Computational redesign of a 72-residue minibinder against a RES domain-containing protein

The target was a RES domain-containing protein from Gammaproteobacteria; the sequence used may be one domain of it. The binder was a minibinder of 72 residues.

Target sequence: MPLSDLLTYQLGNCWRIVETQEVAATREITDNADEQSRLEALLDASKPSAPDDCHGLSYLLMTPFRYPPLQYGSRFGSTWERGIFYGAAELDTAFAEAAVYFWLFQQGPITLGPLSCIRDQRTAFSVRIASAKALDLRSAYFKDKIDSIMDPKSWVVSQQLGKEIRETEAEFFWYPSARQDTGTNVAVLTPDAFSTREPDQYQHWQVRLDEETCWFGRAGATSIEFEKSRFLIDGRIPHPCL

Starting binder sequence: PIYIQADPDNPEDSYKQLKRAIRSPGDDKLVLVLNGKEQPGLGEFVKFLARWLRAKKKGISFSFKFFFFFFF

Predicted complex (target, then binder):
């Protein structure tokens, strides 16, 4: 059965977690305002051109399509293909992925004692998506293949599937989260799937991370917490590029 | 353009290159290079250098090698 026969109308919300900048990075790595202004001008001059189909799109929605994947691609995208907007249908699913990336980026000293932790901030935003050309990798058609597609140590099968999905003209697809049980992730292939040109919601979250726990908190909301141990295989978080 | 040679194992060298580029006159732009290839995401690279610098000041280890998988 061709994948194009599986295209259906789908709609939902997509959450994505991005870095909140309390102090401009350009301020932190420069010695004065003149250097900061110089760096900001150089960075602005260095941005890739916006894709034609991203005109009027918020930078938060445009950024994944503006920058191609770098060294190894992504789960469903090869290094020579346009970048994919990844997110999750549920906020806690989006935070599970964010927690994993915190630990993958961090190599904390083992000997820092019980108060050693990283404090940070994140912005969670949502956008509504809808398309008549969408796929759902959670469907029965993919049941026998989904474990290889979501292999925590390899993107070989999933990147080949991503190529096949692009050939159907699919605009987005749902897939199961490897990081949150029963969670749903989304891959958006084109800005045409966004129902709006700007995010619908923004939320500012505090983050605390140590070797055992990642905690997300926001005033007036139930906190979201992950133990690192739930993501370990053979004592480490697996990633296809390791 | 002014080229910044990224080295995942040597963020201090990348930081020094960036500081030299800021202090150089002209209307050039910056280009991030990894393994001989021009890379996008220079703004995210600068954010990782800032995070590395904060970690260094606190004596905390910081793995730089995953920067190129996680732009956003």
């Amino acid at each position: 059965m061709p994948l194009s026969d599986l295209l259906t109308y789908q709609l939902g919300n997509c959450w994505r977690i991005v870095e909140t900048q309390e102090v401009a990075a350009t301020r932190e790595i420069t010695d004065n305002a003149d250097e900061q202004s110089r760096l900001e001008a150089l960075l602005d001059a260095s941005k890739p051109s916006a894709p034609d189909d991203c005109h009027g799109l918020s930078y938060l929605l445009m950024t994944p399509f503006r920058y191609p994947p770098l060294q190894y691609g992504s789960r469903f995208g090869s290094t020579w293909e346009r970048g994919i907007f990844y997110g999750a249908a549920e906020l806690d699913t989006a935070f599970a992925e964010a927690a994993v990336y915190f630990w993958l980026f961090q190599q904390g000293p083992i000997t820092l004692g019980p108060l050693s932790c990283i404090r940070d901030q994140r912005t969670a935003f949502s956008v509504r998506i809808a398309s008549a050309k969408a796929l759902d990798l959670r469907s029965a058609y993919f049941k026998d293949k989904i474990d290889s597609i979501m292999d925590p140590k390899s993107w070989v099968v999933s990147q080949q599937l991503g190529k096949e999905i692009r050939e159907t003209e699919a605009e987005f697809f749902w897939y199961p989260s490897a990081r949150q049980d029963t969670g749903t992730n989304v891959a958006v292939l084109t800005p045409d799937a966004f129902s709006t040109r700007e995010p619908d919601q923004y939320q500012h979250w505090q983050v605390r991370l140590d070797e055992e726990t990642c905690w997300f908190g926001r005033a007036g909301a139930t906190s979201i917490e992950f133990e690192k141990s739930r993501f370990l295989i053979d004592g480490r978080i697996p990633h296809p590029c390791l | 353009p002014i080229y910044i040679q990224a080295d995942p194992d040597n963020p201090e060298d990348s930081y020094k290159q960036l500081k030299r580029a800021i202090r150089s006159p002209g209307d050039d732009k910056l280009v991030l290079v990894l393994n001989g290839k021009e890379q996008p995401g220079l703004g995210e690279f600068v954010k990782f250098l800032a995070r590395w610098l904060r970690a260094k000041k606190k004596g905390i280890s910081f793995s730089f090698k995953f920067f190129f998988f996680f732009f956003f």

The site on the target combined a greasy helical surface (A25, I29, L39, L42, L43, L104 and F105) with an acidic fringe (E19, E22, E28, D31 and E35). Loops completed it: Y67 to Y72, Q107 to P109, and H239 to L242. In the starting binder, K19 and R23 on helix 1 formed salt bridges with target D31 and E35, L42 and V46 on helix 2 lay against target L43, and a phenylalanine-rich C-terminal end covered target F105 and its surroundings. All structures here are computed. Nothing was measured in a laboratory; each effect was called from the score a structure prediction model gave the interface. Mutations were tried on the best design so far, the incumbent, which at first was the starting binder.

The first design carried F70L, in helix 3. According to the prediction, F70L made the binder no better or worse at holding the target, and the incumbent stayed. F70 had rested against target Y101, F105 and H239; L70 kept the first two and gave up H239. Leucine is smaller but still greasy, which probably explains why so little changed.

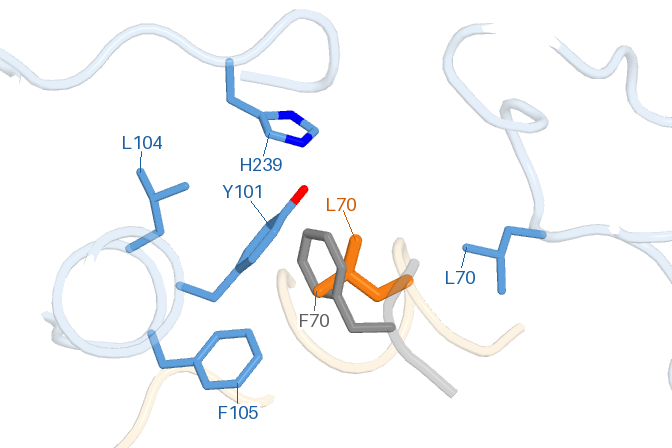
Close-up of F70L, with the old side chain in gray, the new one in orange and target residues, including Y101, F105 and H239, in blue. In every panel, a dashed line is a polar contact in that particular model; a bond that most other predictions lack is treated as absent in the text.

The next design combined A50L/I60V/S61A. Carrying A50L/I60V/S61A, the binder was predicted to bind like the incumbent, which was kept. On helix 2, L50 extended the contact of A50 with target A25 to include E28. In the loop, V60 lost the slight touch I60 had on target Q106 and L112, and A61 only grazed the region around Q107, where S61 had sat firmly. The gain and the losses may have offset each other.

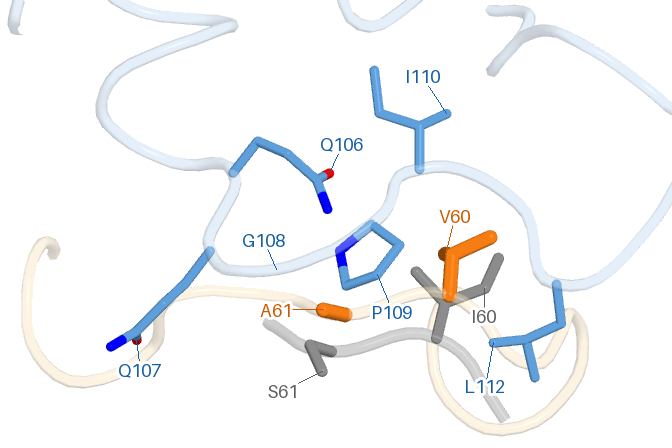
Close-up of S61A and I60V, with target residues Q106, Q107, G108 and L112 among those drawn.

K19Q/P40F followed. Our model estimated that K19Q/P40F did not change binding, so neither mutation was carried forward. On helix 1, Q19 lost the salt bridges of K19 with target D31 and E35, since glutamine has no charge. In the loop, the larger F40 added target P48 to the contacts P40 had with Y67 and P68. That extra contact may have made up for the lost charge pairing, though the pair was not separated.

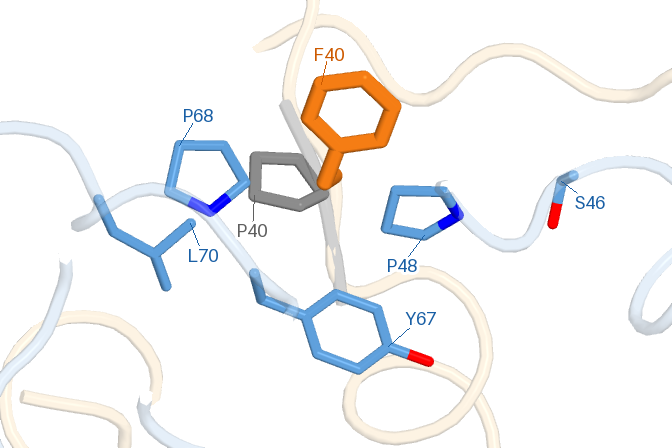
Close-up of P40F, with target residues P48, Y67 and P68 among those drawn.

S61Y/F70V was then tried. According to the prediction, S61Y/F70V made the binder neither better nor worse at holding the target, and the incumbent remained. Y61 made only light contact with target Q106 and Q107, where S61 had been in firm contact with Q107. V70 kept Y101 but lost F105 and H239, as might be expected of a shorter side chain. The contacts alone do not show why these losses cost so little.

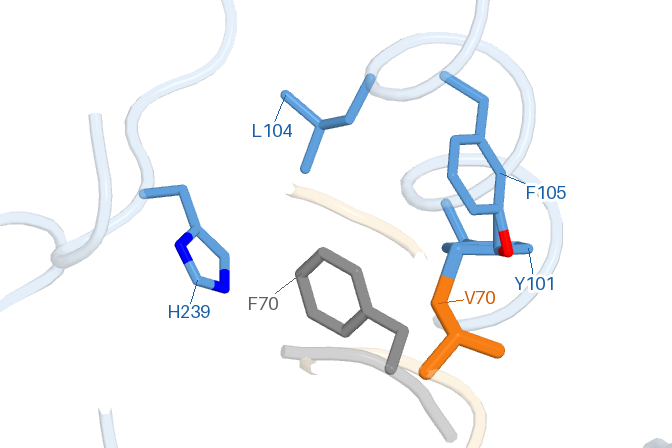
Close-up of F70V, with target residues Y101, F105 and H239 among those drawn.

The following design changed two neighbors in helix 3, F66K/F67N. Carrying F66K/F67N, the binder was predicted to bind better than the incumbent, and it became the new incumbent. F66 had lain against target L104, F105 and L242, whereas K66 touched nothing on the target. N67 took up contact with F105 and L242, where F67 had only brushed F105. The binder also shifted on the target, and F70 lost Y101 and H239. Polar side chains may suit this partly exposed stretch better than phenylalanine, but the shift makes that uncertain, and the two mutations were not tested apart.

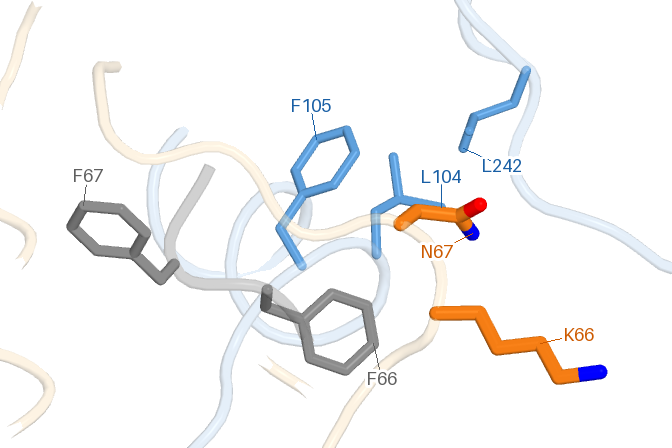
Close-up of F66K and F67N, with the old binder laid onto the new pose and target residues L104, F105 and L242 drawn.

G41H was made alone, in the loop before helix 2. Our model estimated that G41H boosted binding by a large margin, and H41 was carried forward. G41 had no lasting contact with the target. H41 lay against target Y67, and its side chain hydrogen-bonded to the backbone of P68. Histidine is both aromatic and polar, so it could plausibly do both jobs where glycine, with no side chain, could do neither.

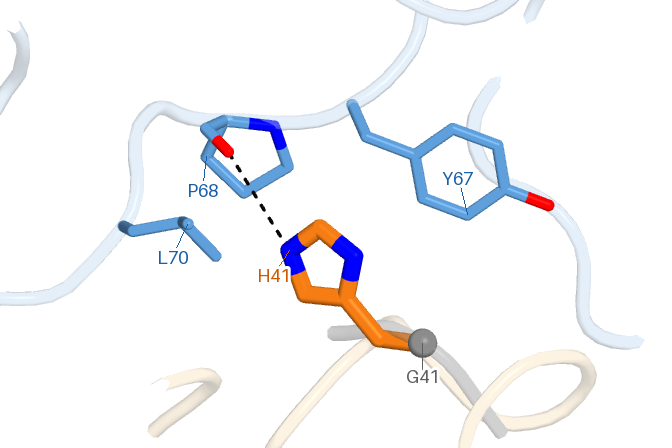
Close-up of G41H, with target residues Y67, P68 and L70 drawn.

H41G/E44S/S61P returned position 41 to glycine and added two other mutations. According to the prediction, H41G/E44S/S61P made the binder far worse at holding the target, and the incumbent stood. The contacts of H41 with Y67 and P68 disappeared. S44 removed a negative charge that had sat close to target E19, a change that might have been expected to help, and P61 still met the target only lightly. The loss of H41 is the likeliest cause, although the three mutations came together.

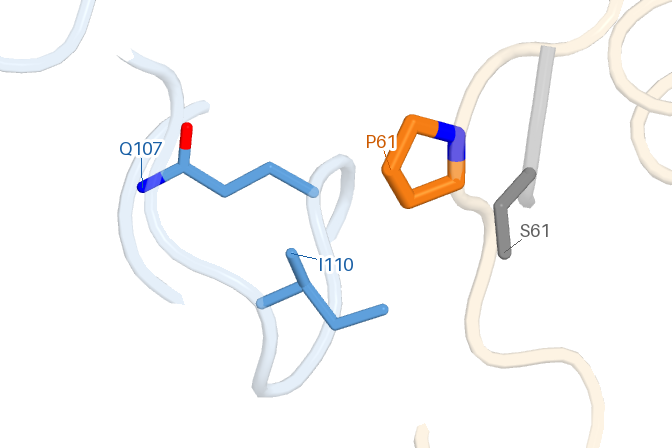
Close-up of S61P, with target residues Q107 and I110 drawn.

N10D/E44R/L53K came next. Carrying N10D/E44R/L53K, the binder was predicted to bind better than the incumbent, and all three mutations were kept. Position 10 touched no target residue before or after. On helix 2, R44 replaced a glutamate close to target E19 and lay against target L70. K53 exchanged the contact of L53 with I29 for a side-chain hydrogen bond to the backbone of E28. Positive charge near the acidic fringe may have helped, but no single mutation can be credited.

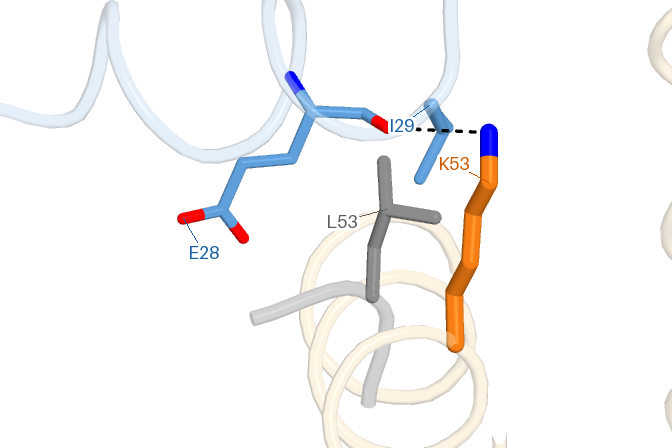
Close-up of L53K, with target residues E28 and I29 drawn.

D28E/L30A/K47F was tried on this new incumbent. Our model estimated that D28E/L30A/K47F strongly diminished binding, and none of it was kept. E28 made the same light contacts as D28. In strand 2, A30 still met target L42 but lost the backbone hydrogen bond to S46. On helix 2, F47 lost the salt bridge K47 had with target E19 and its contact with E22. H41 also lost its hold on P68 and L70. An uncharged side chain at 47 probably suits these glutamates poorly, though the share of each mutation is unknown.

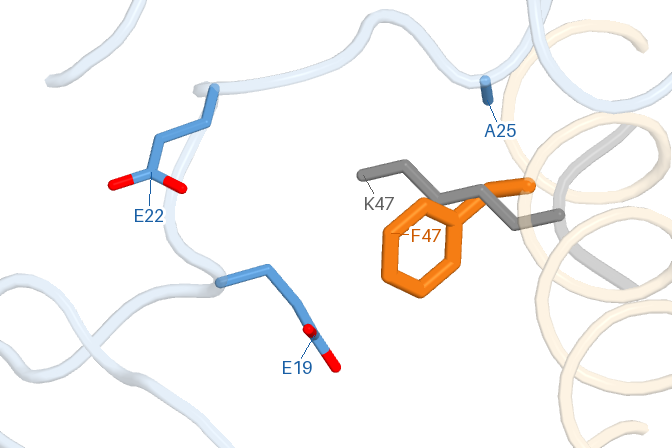
Close-up of K47F, with target residues E19, E22 and A25 drawn.

K19R/S24H/R51E followed. According to the prediction, K19R/S24H/R51E left the binder about as good at holding the target, and the incumbent was unchanged. R19 kept the salt bridges with target D31 and E35 and added a side-chain hydrogen bond to the backbone of I29. H24 kept its backbone hydrogen bond to R38. E51 lost the side-chain hydrogen bond of R51 to the backbone of F105 but still lay against that residue. Arginine and lysine carry the same charge, which fits the modest effect at 19.

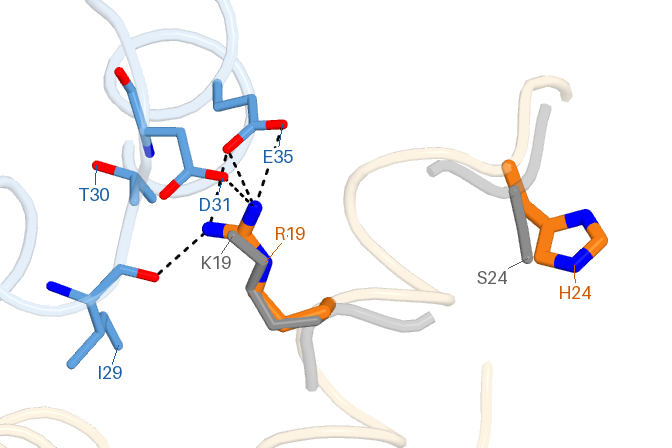
Close-up of K19R and S24H, with target residues I29, T30, D31 and E35 drawn.

D27N/L30I/I60Y was the next combination. Carrying D27N/L30I/I60Y, the binder was predicted to bind worse than the incumbent, which was retained. N27 and I30 kept the listed contacts of the residues they replaced: backbone hydrogen bonds to target R38 and S46, and the contact with L42. Y60 kept P109 but lost G108, and H41 lost its contact with P68. These small losses may have contributed, but they do not clearly explain the result.

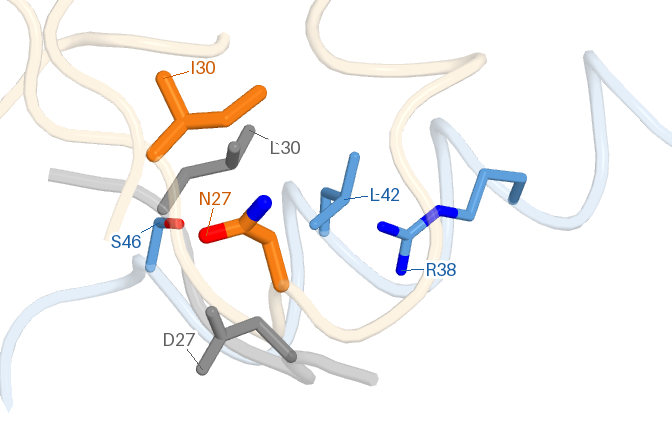
Close-up of L30I and D27N, with target residues R38, L42 and S46 drawn.

Y15F/H41W was then made. Our model estimated that Y15F/H41W greatly diminished binding, and the incumbent was kept. F15 still met target I29. W41 stayed against Y67, P68 and L70, but the side-chain hydrogen bond to the backbone of P68 was gone. L30 also lost its backbone hydrogen bond to S46, and K47 its salt bridge with E19. The larger tryptophan may have disturbed a close fit, though Y15F cannot be ruled out as a contributor.

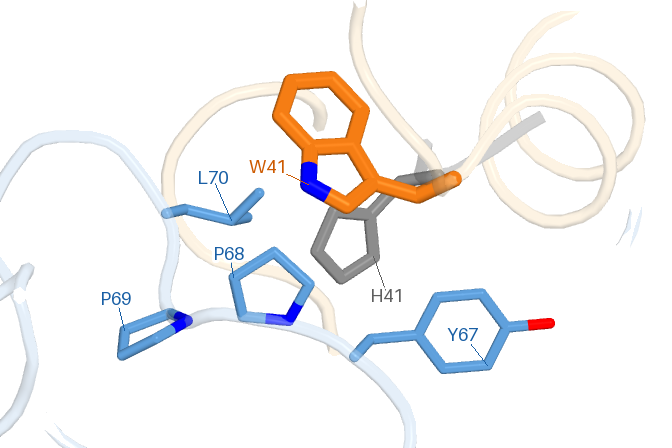
Close-up of H41W, with target residues Y67, P68, P69 and L70 drawn.

L42Y, at the start of helix 2, was tested alone. According to the prediction, L42Y made the binder worse at holding the target, and L42 was retained. Y42 kept target L43 and gained S46, but elsewhere F69 lost H239 and C241. The bulkier, more polar tyrosine probably fits this greasy spot less well than leucine, even with one more neighbor.

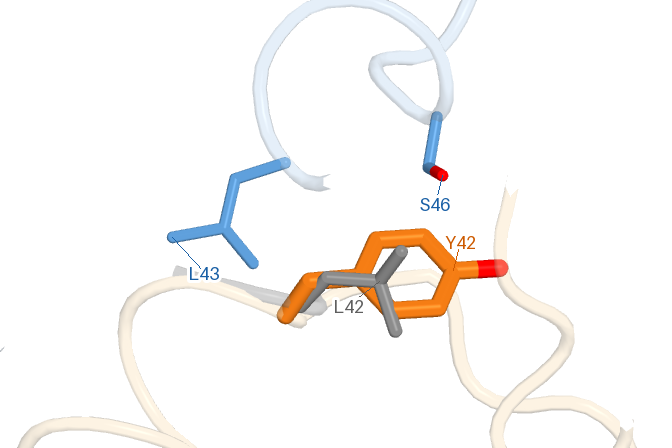
Close-up of L42Y, with target residues L43 and S46 drawn.

I22W, on helix 1, was also a single mutation. Carrying I22W, the binder was predicted to bind like the incumbent, which stayed in place. I22 had lain against target E35, R38 and L39, with a backbone hydrogen bond to R38. W22 lost R38 but reached I29 and T30 and formed a hydrogen bond to E35, while K19 lost its salt bridge with E35. The larger surface of tryptophan may have balanced what was given up.

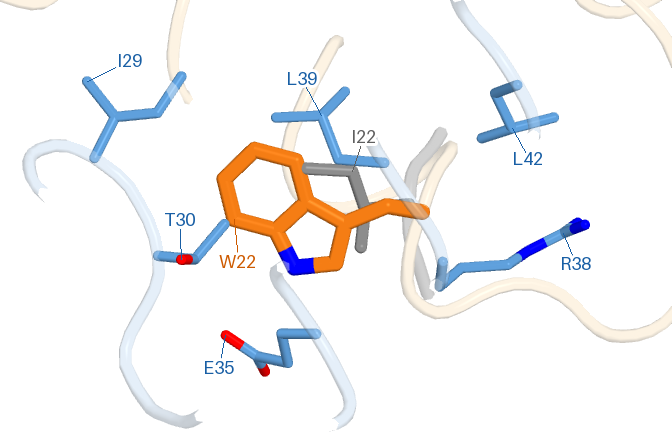
Close-up of I22W, with target residues I29, T30, E35, R38 and L39 among those drawn.

K47V/N67F/F70L joined one helix 2 mutation to two in helix 3. Our model estimated that K47V/N67F/F70L diminished binding, and the incumbent stood. V47 only skimmed target E19 and A25, without the salt bridge of K47. F67 exchanged the hydrogen bond of N67 to Q107 for contact with F105, and L70 kept F105 and added L242. Losing charge at 47 and polarity at 67 may both have hurt, but the design does not separate them.

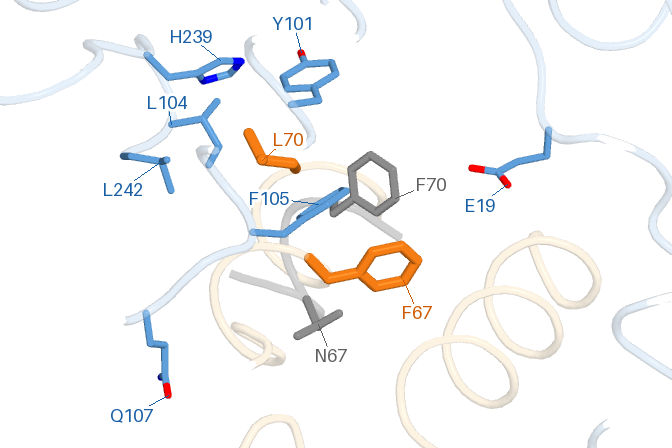
Close-up of F70L and N67F, with target residues F105, Q107, H239 and L242 among those drawn.

H41Y/F72L was also tried. According to the prediction, H41Y/F72L made the binder worse at holding the target, and neither mutation was adopted. Y41 kept the side-chain hydrogen bond to the backbone of P68 and its contacts with Y67 and L70, but no longer lay against P68. L72 lost the backbone hydrogen bond of F72 with target Q71, and F69 lost Y72, H239 and C241. Tyrosine is larger than histidine and may fit the loop less well, though F72L may share the blame.

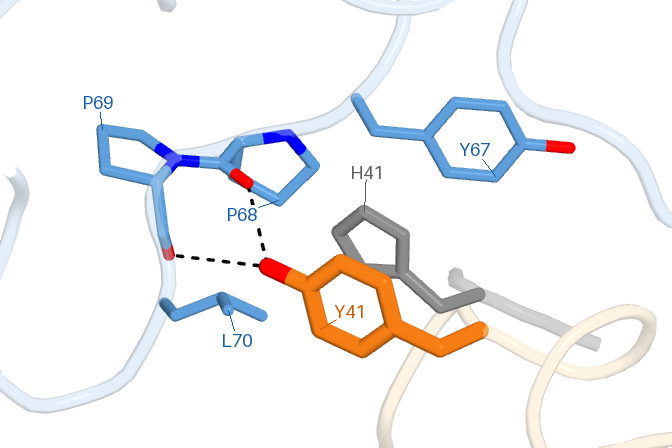
Close-up of H41Y, with target residues Y67, P68, P69 and L70 drawn.

The best design overall was therefore the incumbent carrying N10D/G41H/E44R/L53K/F66K/F67N, predicted to bind far better than the starting binder.

Final binder sequence: PIYIQADPDDPEDSYKQLKRAIRSPGDDKLVLVLNGKEQPHLGRFVKFLARWKRAKKKGISFSFKKNFFFFF

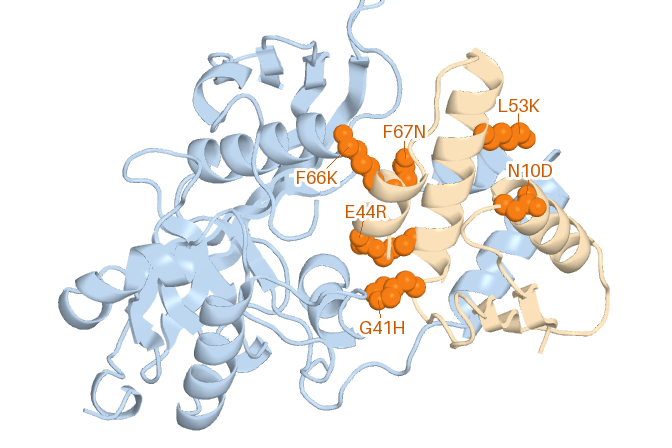
The whole final complex, with the target in pale blue, the binder in pale orange and the side chains that differ from the start as orange spheres.

For this target, the predictions favor a histidine at binder position 41, where it can meet Y67, P68 and L70 and hydrogen-bond to the backbone of P68. This is the best-supported lesson: G41H succeeded alone, and designs with glycine, tryptophan or tyrosine there all fell behind, though each carried other mutations. At position 42, a leucine against target L43 was favored over tyrosine in a direct test.

Around the acidic fringe, the predictions lean toward positive side chains on helix 2. Lysine at 47 faces E19 and E22, and both designs that replaced it with a greasy residue lost ground, in mixed company. Arginine at 44 and lysine at 53 arrived together with N10D, so their separate worth is unknown. Charge was not decisive everywhere, since K19Q and R51E each appeared in designs predicted to hold about as well. Leucine at 30 also looks worth keeping, with the same doubt about combined mutations.

In helix 3, the pair K66 and N67 was favored over two phenylalanines, while position 70 accepted leucine when changed alone. Position 22 tolerated tryptophan. What the predictions advise against is enlarging the side chains at 41 or 42, removing the charge at 47, or assuming that more greasy surface, or one more contact, will mean a better binder.